# A nanobody at the edge of a metallopeptidase site

A glutamate on a helix, with a histidine to either side, marks the site on this target, a metallopeptidase family protein from an Elusimicrobiota bacterium. The three belong to the HExxH motif that typically holds the catalytic metal in such enzymes.

Target sequence: MDMNQFEKIIEEAFNRIPRKFKKILEKENIRLLPRESVPAAVKDKFKNSIVFGVFIGVPHNKRSIFNIQSEPTRIELYKESFVMAFTEQEEMETQIIKTVIHEIGHYFGFSEDELRNYLV

Starting nanobody: QVQLVETGGGLVQTGGSLRLSCKASGRSFSTYNMGWFRQAPGKERDFVAKISAKDGSTTYADSVKGRFTISRDNASNMVYLLMNNLKPEDTAVYYCAAYQENKSSGNPGRWDIYWGQGTQVTVSS

Folding the sequences together gives this model.
Amino acid sequence: MDMNQFEKIIEEAFNRIPRKFKKILEKENIRLLPRESVPAAVKDKFKNSIVFGVFIGVPHNKRSIFNIQSEPTRIELYKESFVMAFTEQEEMETQIIKTVIHEIGHYFGFSEDELRNYLV
Amino acid sequence: QVQLVETGGGLVQTGGSLRLSCKASGRSFSTYNMGWFRQAPGKERDFVAKISAKDGSTTYADSVKGRFTISRDNASNMVYLLMNNLKPEDTAVYYCAAYQENKSSGNPGRWDIYWGQGTQVTVSS
Repeated sequence: MDMNQFEKIIEEAFNRIPRKFKKILEKENIRLLPRESVPAAVKDKFKNSIVFGVFIGVPHNKRSIFNIQSEPTRIELYKESFVMAFTEQEEMETQIIKTVIHEIGHYFGFSEDELRNYLV
Repeated sequence: QVQLVETGGGLVQTGGSLRLSCKASGRSFSTYNMGWFRQAPGKERDFVAKISAKDGSTTYADSVKGRFTISRDNASNMVYLLMNNLKPEDTAVYYCAAYQENKSSGNPGRWDIYWGQGTQVTVSS
């Protein structure tokens, strides 16, 4: 699977994200950024893990303190991790949706239990 | 934590067969999905085969389907990869992996994975 195919799977997964979370991504200008590989810093932080994605940026509650970010707020999704864990597009799409909802939840301070209610 | 040790690699002629074994130590072996992955020189680590913890269902990469068979024995904490009709492109370091969703954190953005140190398979023409 190349990066173009991965980007297409992300687009199809995005179409399946519950409307509440799509509106959050749009309103807050949070981008989904596909990456080929998991960065070394992320691998070092999460040893013995398949890391599907991470939130990059200033958490929502700290944005009210101050000011312009130097880089875009984004959710990075790692092709390497999805290919390692899945071979089928539907399973990848489901995991992309779960990952995005979870990272949005952490940005806004949702509990793990609140997030599970959206992953049925 | 799970520790994995692969054995059974070696040098084999095209058309030959090998059986790789993976011994798992640690608790809860039966709850892990088990897989074989391989890495040829200068390439990314590629999926080969996996066997589900839930129902024992198997999945294979297209390049090995019909030639390779994954199996597991939960009583002995063993995973096997029977490799038939080997080809030069099967030359790689083969890794056993144990992985599952991280249930204790409930974090769907990360799964636990543990790797063996690998065993070399070399298929000569």

Every structure and outcome here is a computed view of the interface, with nothing measured at the bench. Numbering runs sequentially along each chain, without an antibody scheme.

The motif residues are target H102, E103 and H106. Nearby, CDR3 residues G109, W111 and I113 pair their backbones with target F52, I50 and N48, while framework residues F37, F47 and W115 cover target M84 and T87. All substitutions are in the binder, each made on the best design so far.

## N107V/D112S/I113L/Y114R

N107V/D112S/I113L/Y114R leaves predicted affinity about the same. Valine gives up the hydrogen bond from binder N107 to target H102, and S112 stays peripheral. L113 and R114 reproduce the old contacts around target N48, while binder K50 gains hydrogen bonds to the target backbone, possibly offsetting the loss.

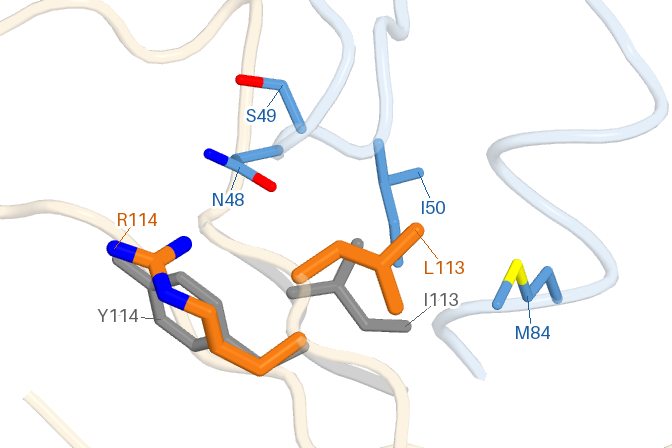
I113L/Y114R, with old side chains in gray, new ones in orange and target N48, S49, I50 and M84 in blue. Only one of the repeated predictions is pictured each time, with dashes for its possible hydrogen bonds; the text counts only contacts that most of the models share.

## N107T

With N107T alone, the prediction is essentially unchanged. Asparagine rests against target H102 and hydrogen bonds to it, whereas threonine finds no stable partner. That bond appears dispensable in the starting pose.

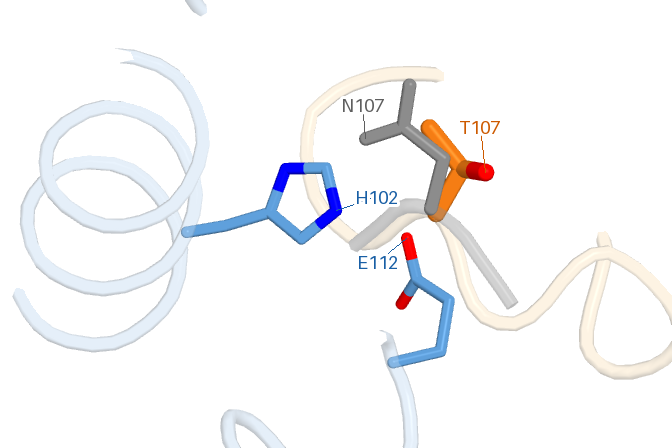
N107T with target H102 and E112.

## Y114L

Y114L performs on a par with the start in silico. The tyrosine's contact with target N48 disappears, and leucine makes no lasting replacement. Around target M84, binder F47, K50 and Y99 take over from I113 and W115, suggesting that this patch can be covered in several ways.

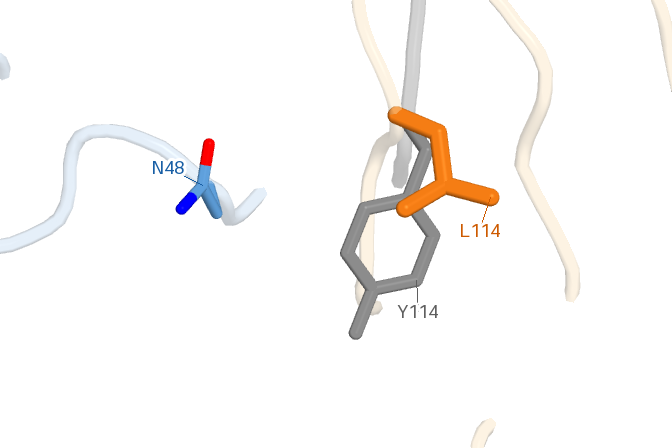
Y114L with target N48.

## N107I

Predicted affinity holds steady with N107I. Isoleucine lies against target E112 instead of H102, and the pose shifts. Binder G109 loses its backbone pairing with target F52, while the backbone of binder G106 bonds to target R116, apparently an even exchange.

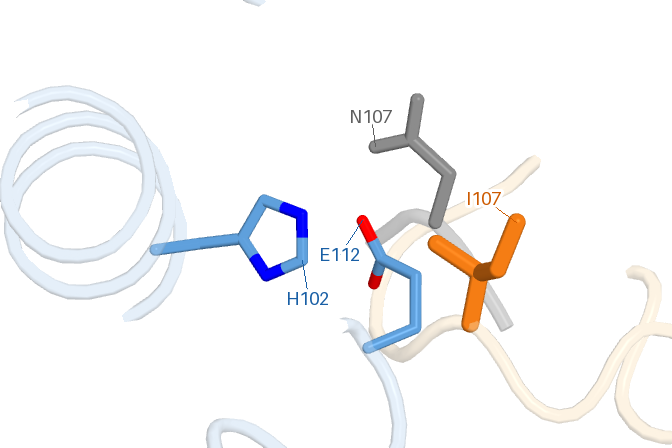
N107I with target H102 and E112.

## S105Y

S105Y comes out level in the prediction. This CDR3 serine only grazes target E112, and tyrosine settles on nothing, so the added aromatic surface seems to go unused.

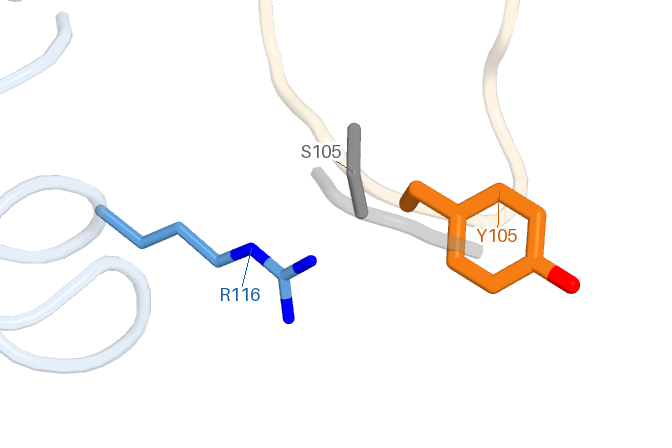
S105Y with target R116.

## W111S

W111S makes little difference to predicted affinity. Tryptophan lies among target I50, F52, A85 and F86; serine retains only the packing against F52 and the backbone bond to I50. The pose shifts, and binder E44 forms a salt bridge with target K43, which may compensate for the lost hydrophobic surface.

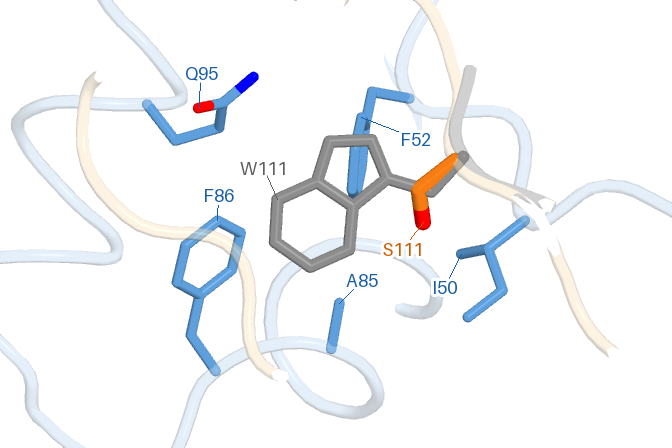
W111S with target I50, F52, A85, F86 and Q95.

## N107E

N107E roughly matches the start in silico. The bond to target H102 goes, and the new carboxylate sits near the like charge of target E112. Fresh bonds from binder K50 to the backbone of target V83 and M84 may balance that repulsion.

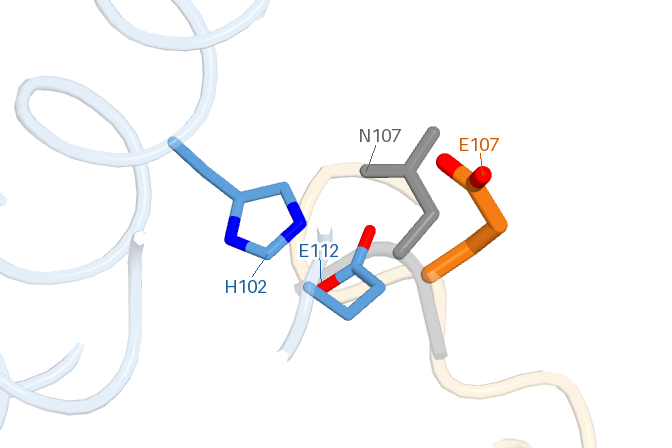
N107E with target H102 and E112.

## P108D/I113D

Predicted affinity falls sharply with P108D/I113D. Beforehand, binder P108 rests on target K98 and H102, and binder I113 on target S49, I50 and M84; afterwards no reliable pose emerges. Burying carboxylates in place of these nonpolar CDR3 side chains is plausibly costly, though their effects cannot be separated.

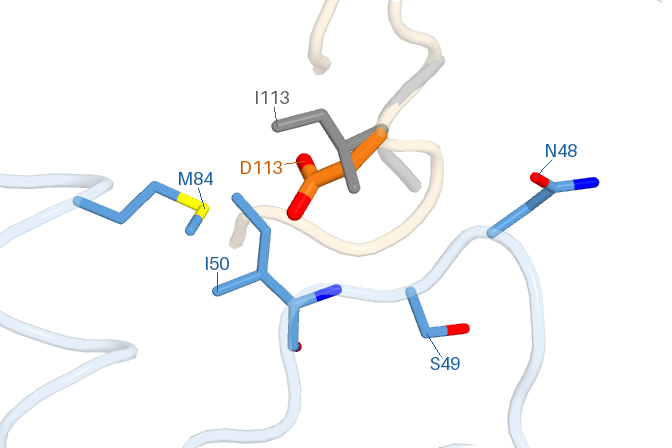
I113D, laid onto the earlier design's pose, with target N48, S49, I50 and M84.

## S105Q

S105Q neither gains nor loses in the prediction, so the start remains the best design so far. Like tyrosine, glutamine drops the faint contact with target E112. A salt bridge appears between binder K54 and target E91, but some framework packing is lost.

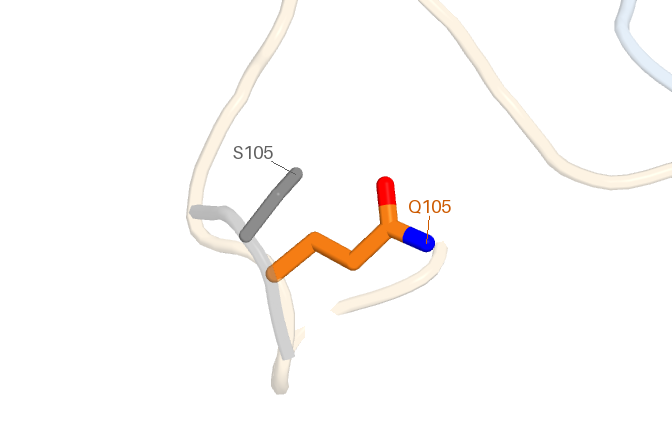
S105Q, with no target residue near enough to draw.

## G109Q

Predicted affinity rises with G109Q, and the substitution is carried forward. Glycine offers only backbone pairing with target F52. Glutamine extends that pairing to target G53, lies against T99, H102 and E103 on the motif helix, and bonds to E103 through its backbone. Binder N107 also engages target F55 and H106. A side chain here seems to fill vacant space, tying CDR3 to both strand and helix.

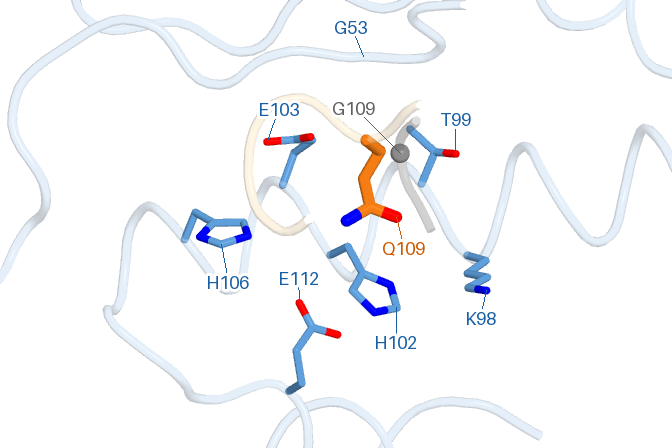
G109Q with target G53, T99, H102, E103 and their neighbors.

## D55N/Q109T

D55N/Q109T outperforms the G109Q design in silico and replaces it. Threonine keeps the backbone bonds and adds side-chain hydrogen bonds to target H102 and E103, polar partners well suited to a hydroxyl. In CDR2, N55 only brushes target E88, but removing a negative charge may help binder S57 form its new bond to that glutamate. Either substitution could supply the gain.

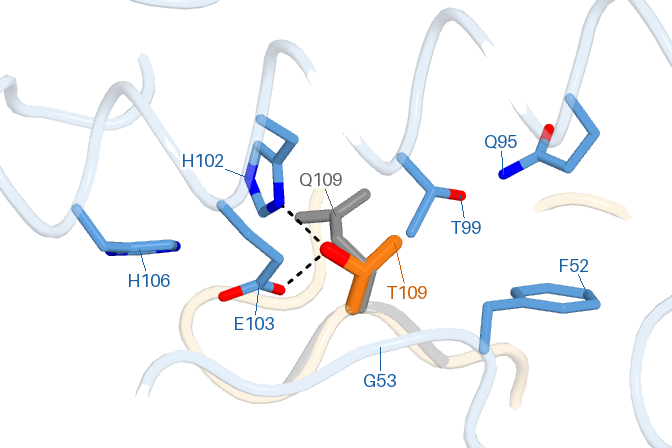
Q109T with target F52, G53, T99, H102, E103 and their neighbors.

## T59K/G106H

T59K/G106H ties with the best design so far in the prediction and is not kept. Lysine turns a marginal contact with target T87 into packing and a bond to its backbone. The new histidine loses glycine's backbone bonds to target H106 and E112, and binder N107 lets go of target F55. A gain in CDR2 may be cancelling a loss in CDR3.

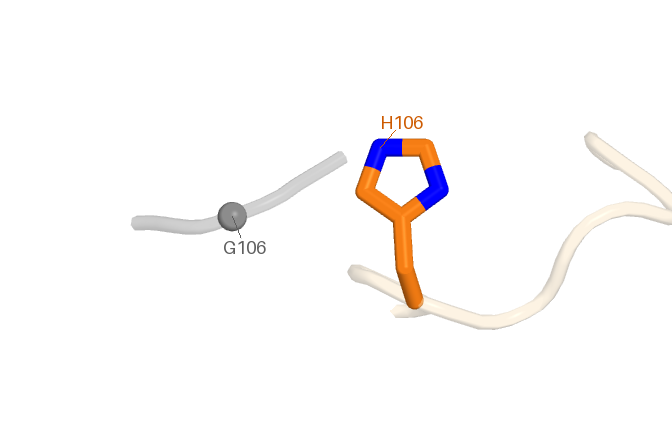
G106H, with the old binder laid onto the new pose and no target residue near enough to draw.

## Y99G/G106S/W111A/D112E

Y99G/G106S/W111A/D112E comes out far behind in the prediction, and the binder cannot be placed with confidence. Previously, binder Y99 covers target I50 and A85, and binder W111 covers target F52, A85 and F86. Since W111S was tolerated earlier, removing both rings together is a plausible cause, although the other substitutions may contribute.

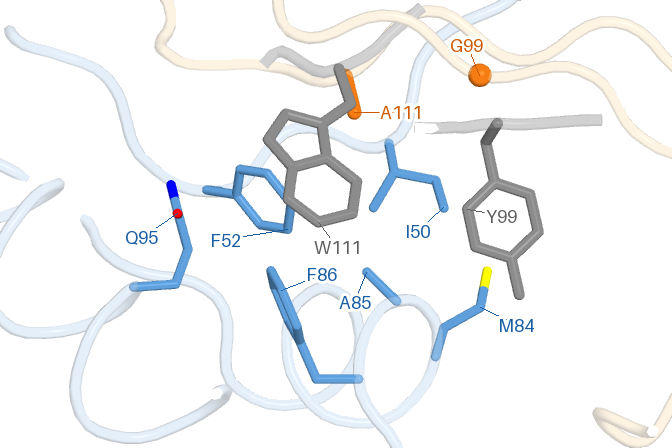
W111A/Y99G with target I50, F52, M84, A85, F86 and Q95.

## S104D/S105L/G106L/I113F

S104D/S105L/G106L/I113F underperforms by a wide margin in silico. Aspartate loses the serine's hydrogen bond to target E112, perhaps through repulsion, and L106 loses glycine's backbone bonds to target H106 and E112. Binder L105 stays marginal, while F113 keeps the backbone pairing and still covers target S49 and I50. The contacts point toward the 104–106 stretch without isolating a cause.

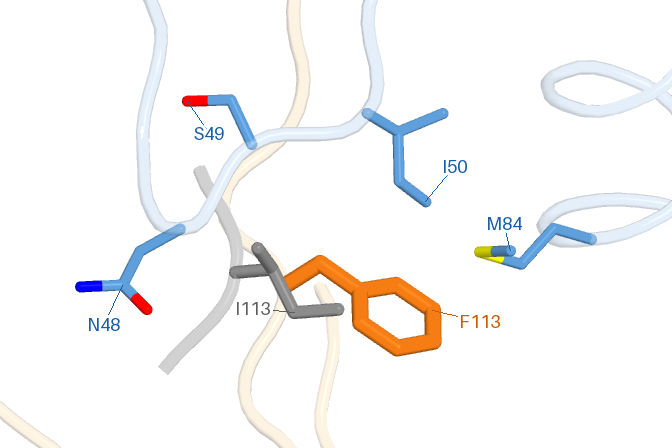
I113F with target N48, S49, I50 and M84.

## K50P/T59K/Q100K/D112L

K50P/T59K/Q100K/D112L comes out ahead in the prediction, and all four substitutions are kept. Proline gives up the lysine's hydrogen bonds but still touches target T87, while binder K59 takes over the bonds to the backbone of target V83 and F86. Framework F47 now rests on target V83 and M84.

Binder K100 has no stable contact, and L112 only skims target N48 and S49. The likeliest reading is that shortening residue 50 makes room for K59 and F47, though no design tests that pair of substitutions alone.

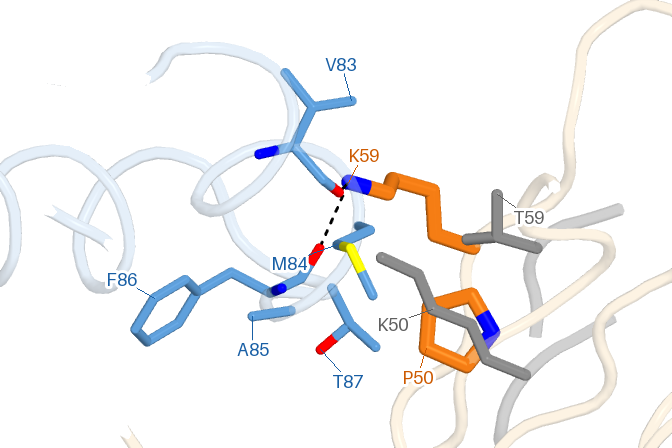
K50P/T59K with target V83, M84, A85, F86 and T87.

## R110K

Predicted affinity hardly moves with R110K, so arginine stays. Lysine lies along the same target residues, F46, S49 and V51, without the hydrogen bond to S49. Packing by the long side chain probably matters more than that bond.

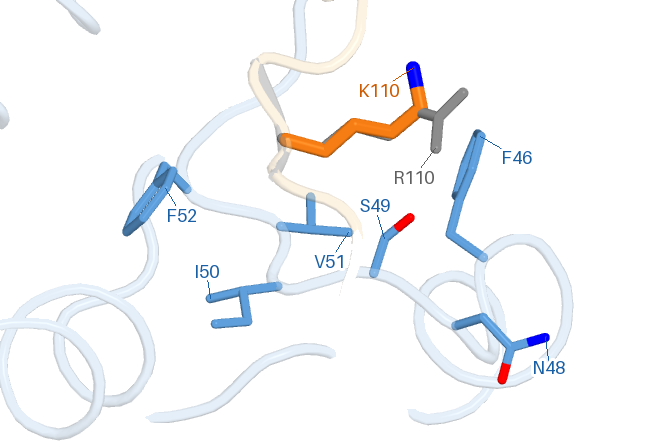
R110K with target F46, N48, S49, I50, V51 and F52.

## K103R/S105I/G106L/I113N

With K103R/S105I/G106L/I113N, predicted affinity falls steeply. Binder positions 103 and 105 are peripheral before and after. L106 loses the backbone bond to target H106, and binder T109 its bond to target H102. N113 preserves the backbone pairing but sets a polar amide against target I50. Both a disturbed loop and poorer hydrophobic packing could contribute.

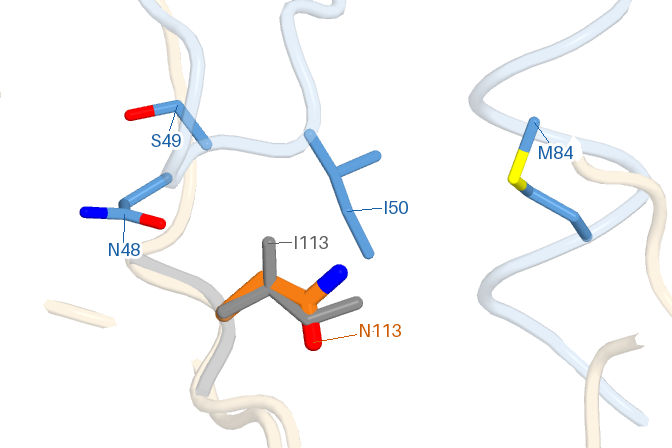
I113N with target N48, S49, I50 and M84.

## Y99L

Y99L underperforms the best design so far in silico. Leucine, at the base of CDR3, still meets target I50 but loses the tyrosine's packing and hydrogen bond at target A85. Binder W111 picks up contact with that alanine, apparently too little to replace the ring and its hydroxyl.

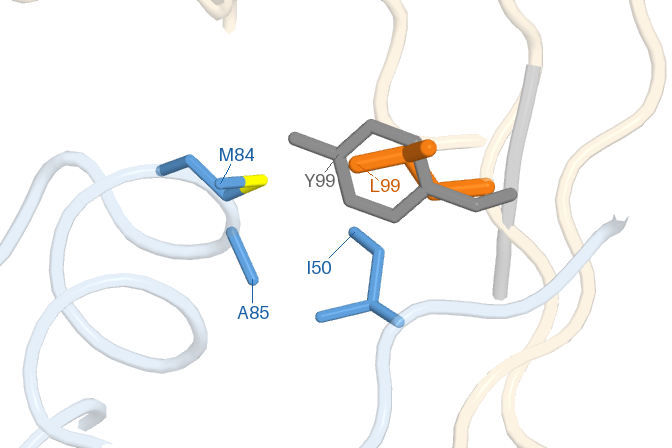
Y99L with target I50, M84 and A85.

## K50P/D55N/T59K/Q100K/G109T/D112L

The best design overall carries these six substitutions and comes out far ahead of the start in the prediction, with a confidently modelled interface.

Final sequence: QVQLVETGGGLVQTGGSLRLSCKASGRSFSTYNMGWFRQAPGKERDFVAPISAKNGSTKYADSVKGRFTISRDNASNMVYLLMNNLKPEDTAVYYCAAYKENKSSGNPTRWLIYWGQGTQVTVSS

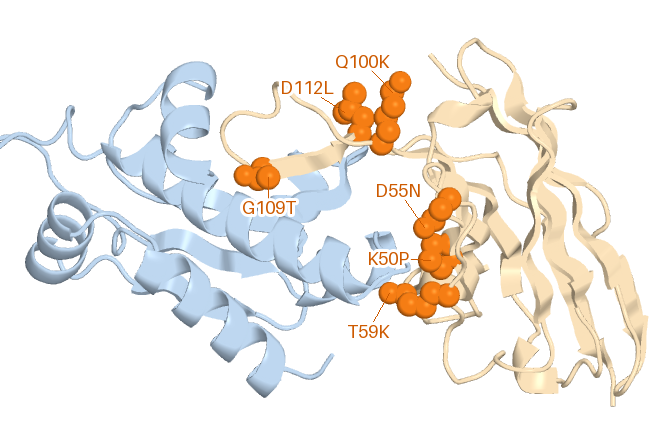
The whole final complex, with the target pale blue, the binder pale orange and side chains that differ from the start as orange spheres.

## What this target wants from a binder

The predictions favor a CDR3 whose backbone pairs, through positions 109, 111 and 113, with the target stretch from N48 to G53. Position 109 benefits from a polar side chain that reaches the motif helix. Glutamine helps on its own, and the best design uses threonine, bonded to target H102 and E103. Around it, tyrosine is preferred to leucine at 99, a long arginine or lysine serves at 110, and isoleucine or leucine fits at 113.

On the target patch from V83 to E91, the favored design combines aromatic framework packing from F37 and F47 with polar CDR2 contacts. Binder K59 bonds to the target backbone alongside a compact P50, neutral N55 and S57 meet target E88, and binder K54 pairs with target E91.

The predictions argue against placing aspartates at binder 108 and 113, stripping the rings from both 99 and 111, or crowding 105 and 106 with bulky aliphatic side chains, although each warning comes from combined substitutions. The single substitutions tried at 105, 107, 111 and 114 in the starting design bring no predicted gain.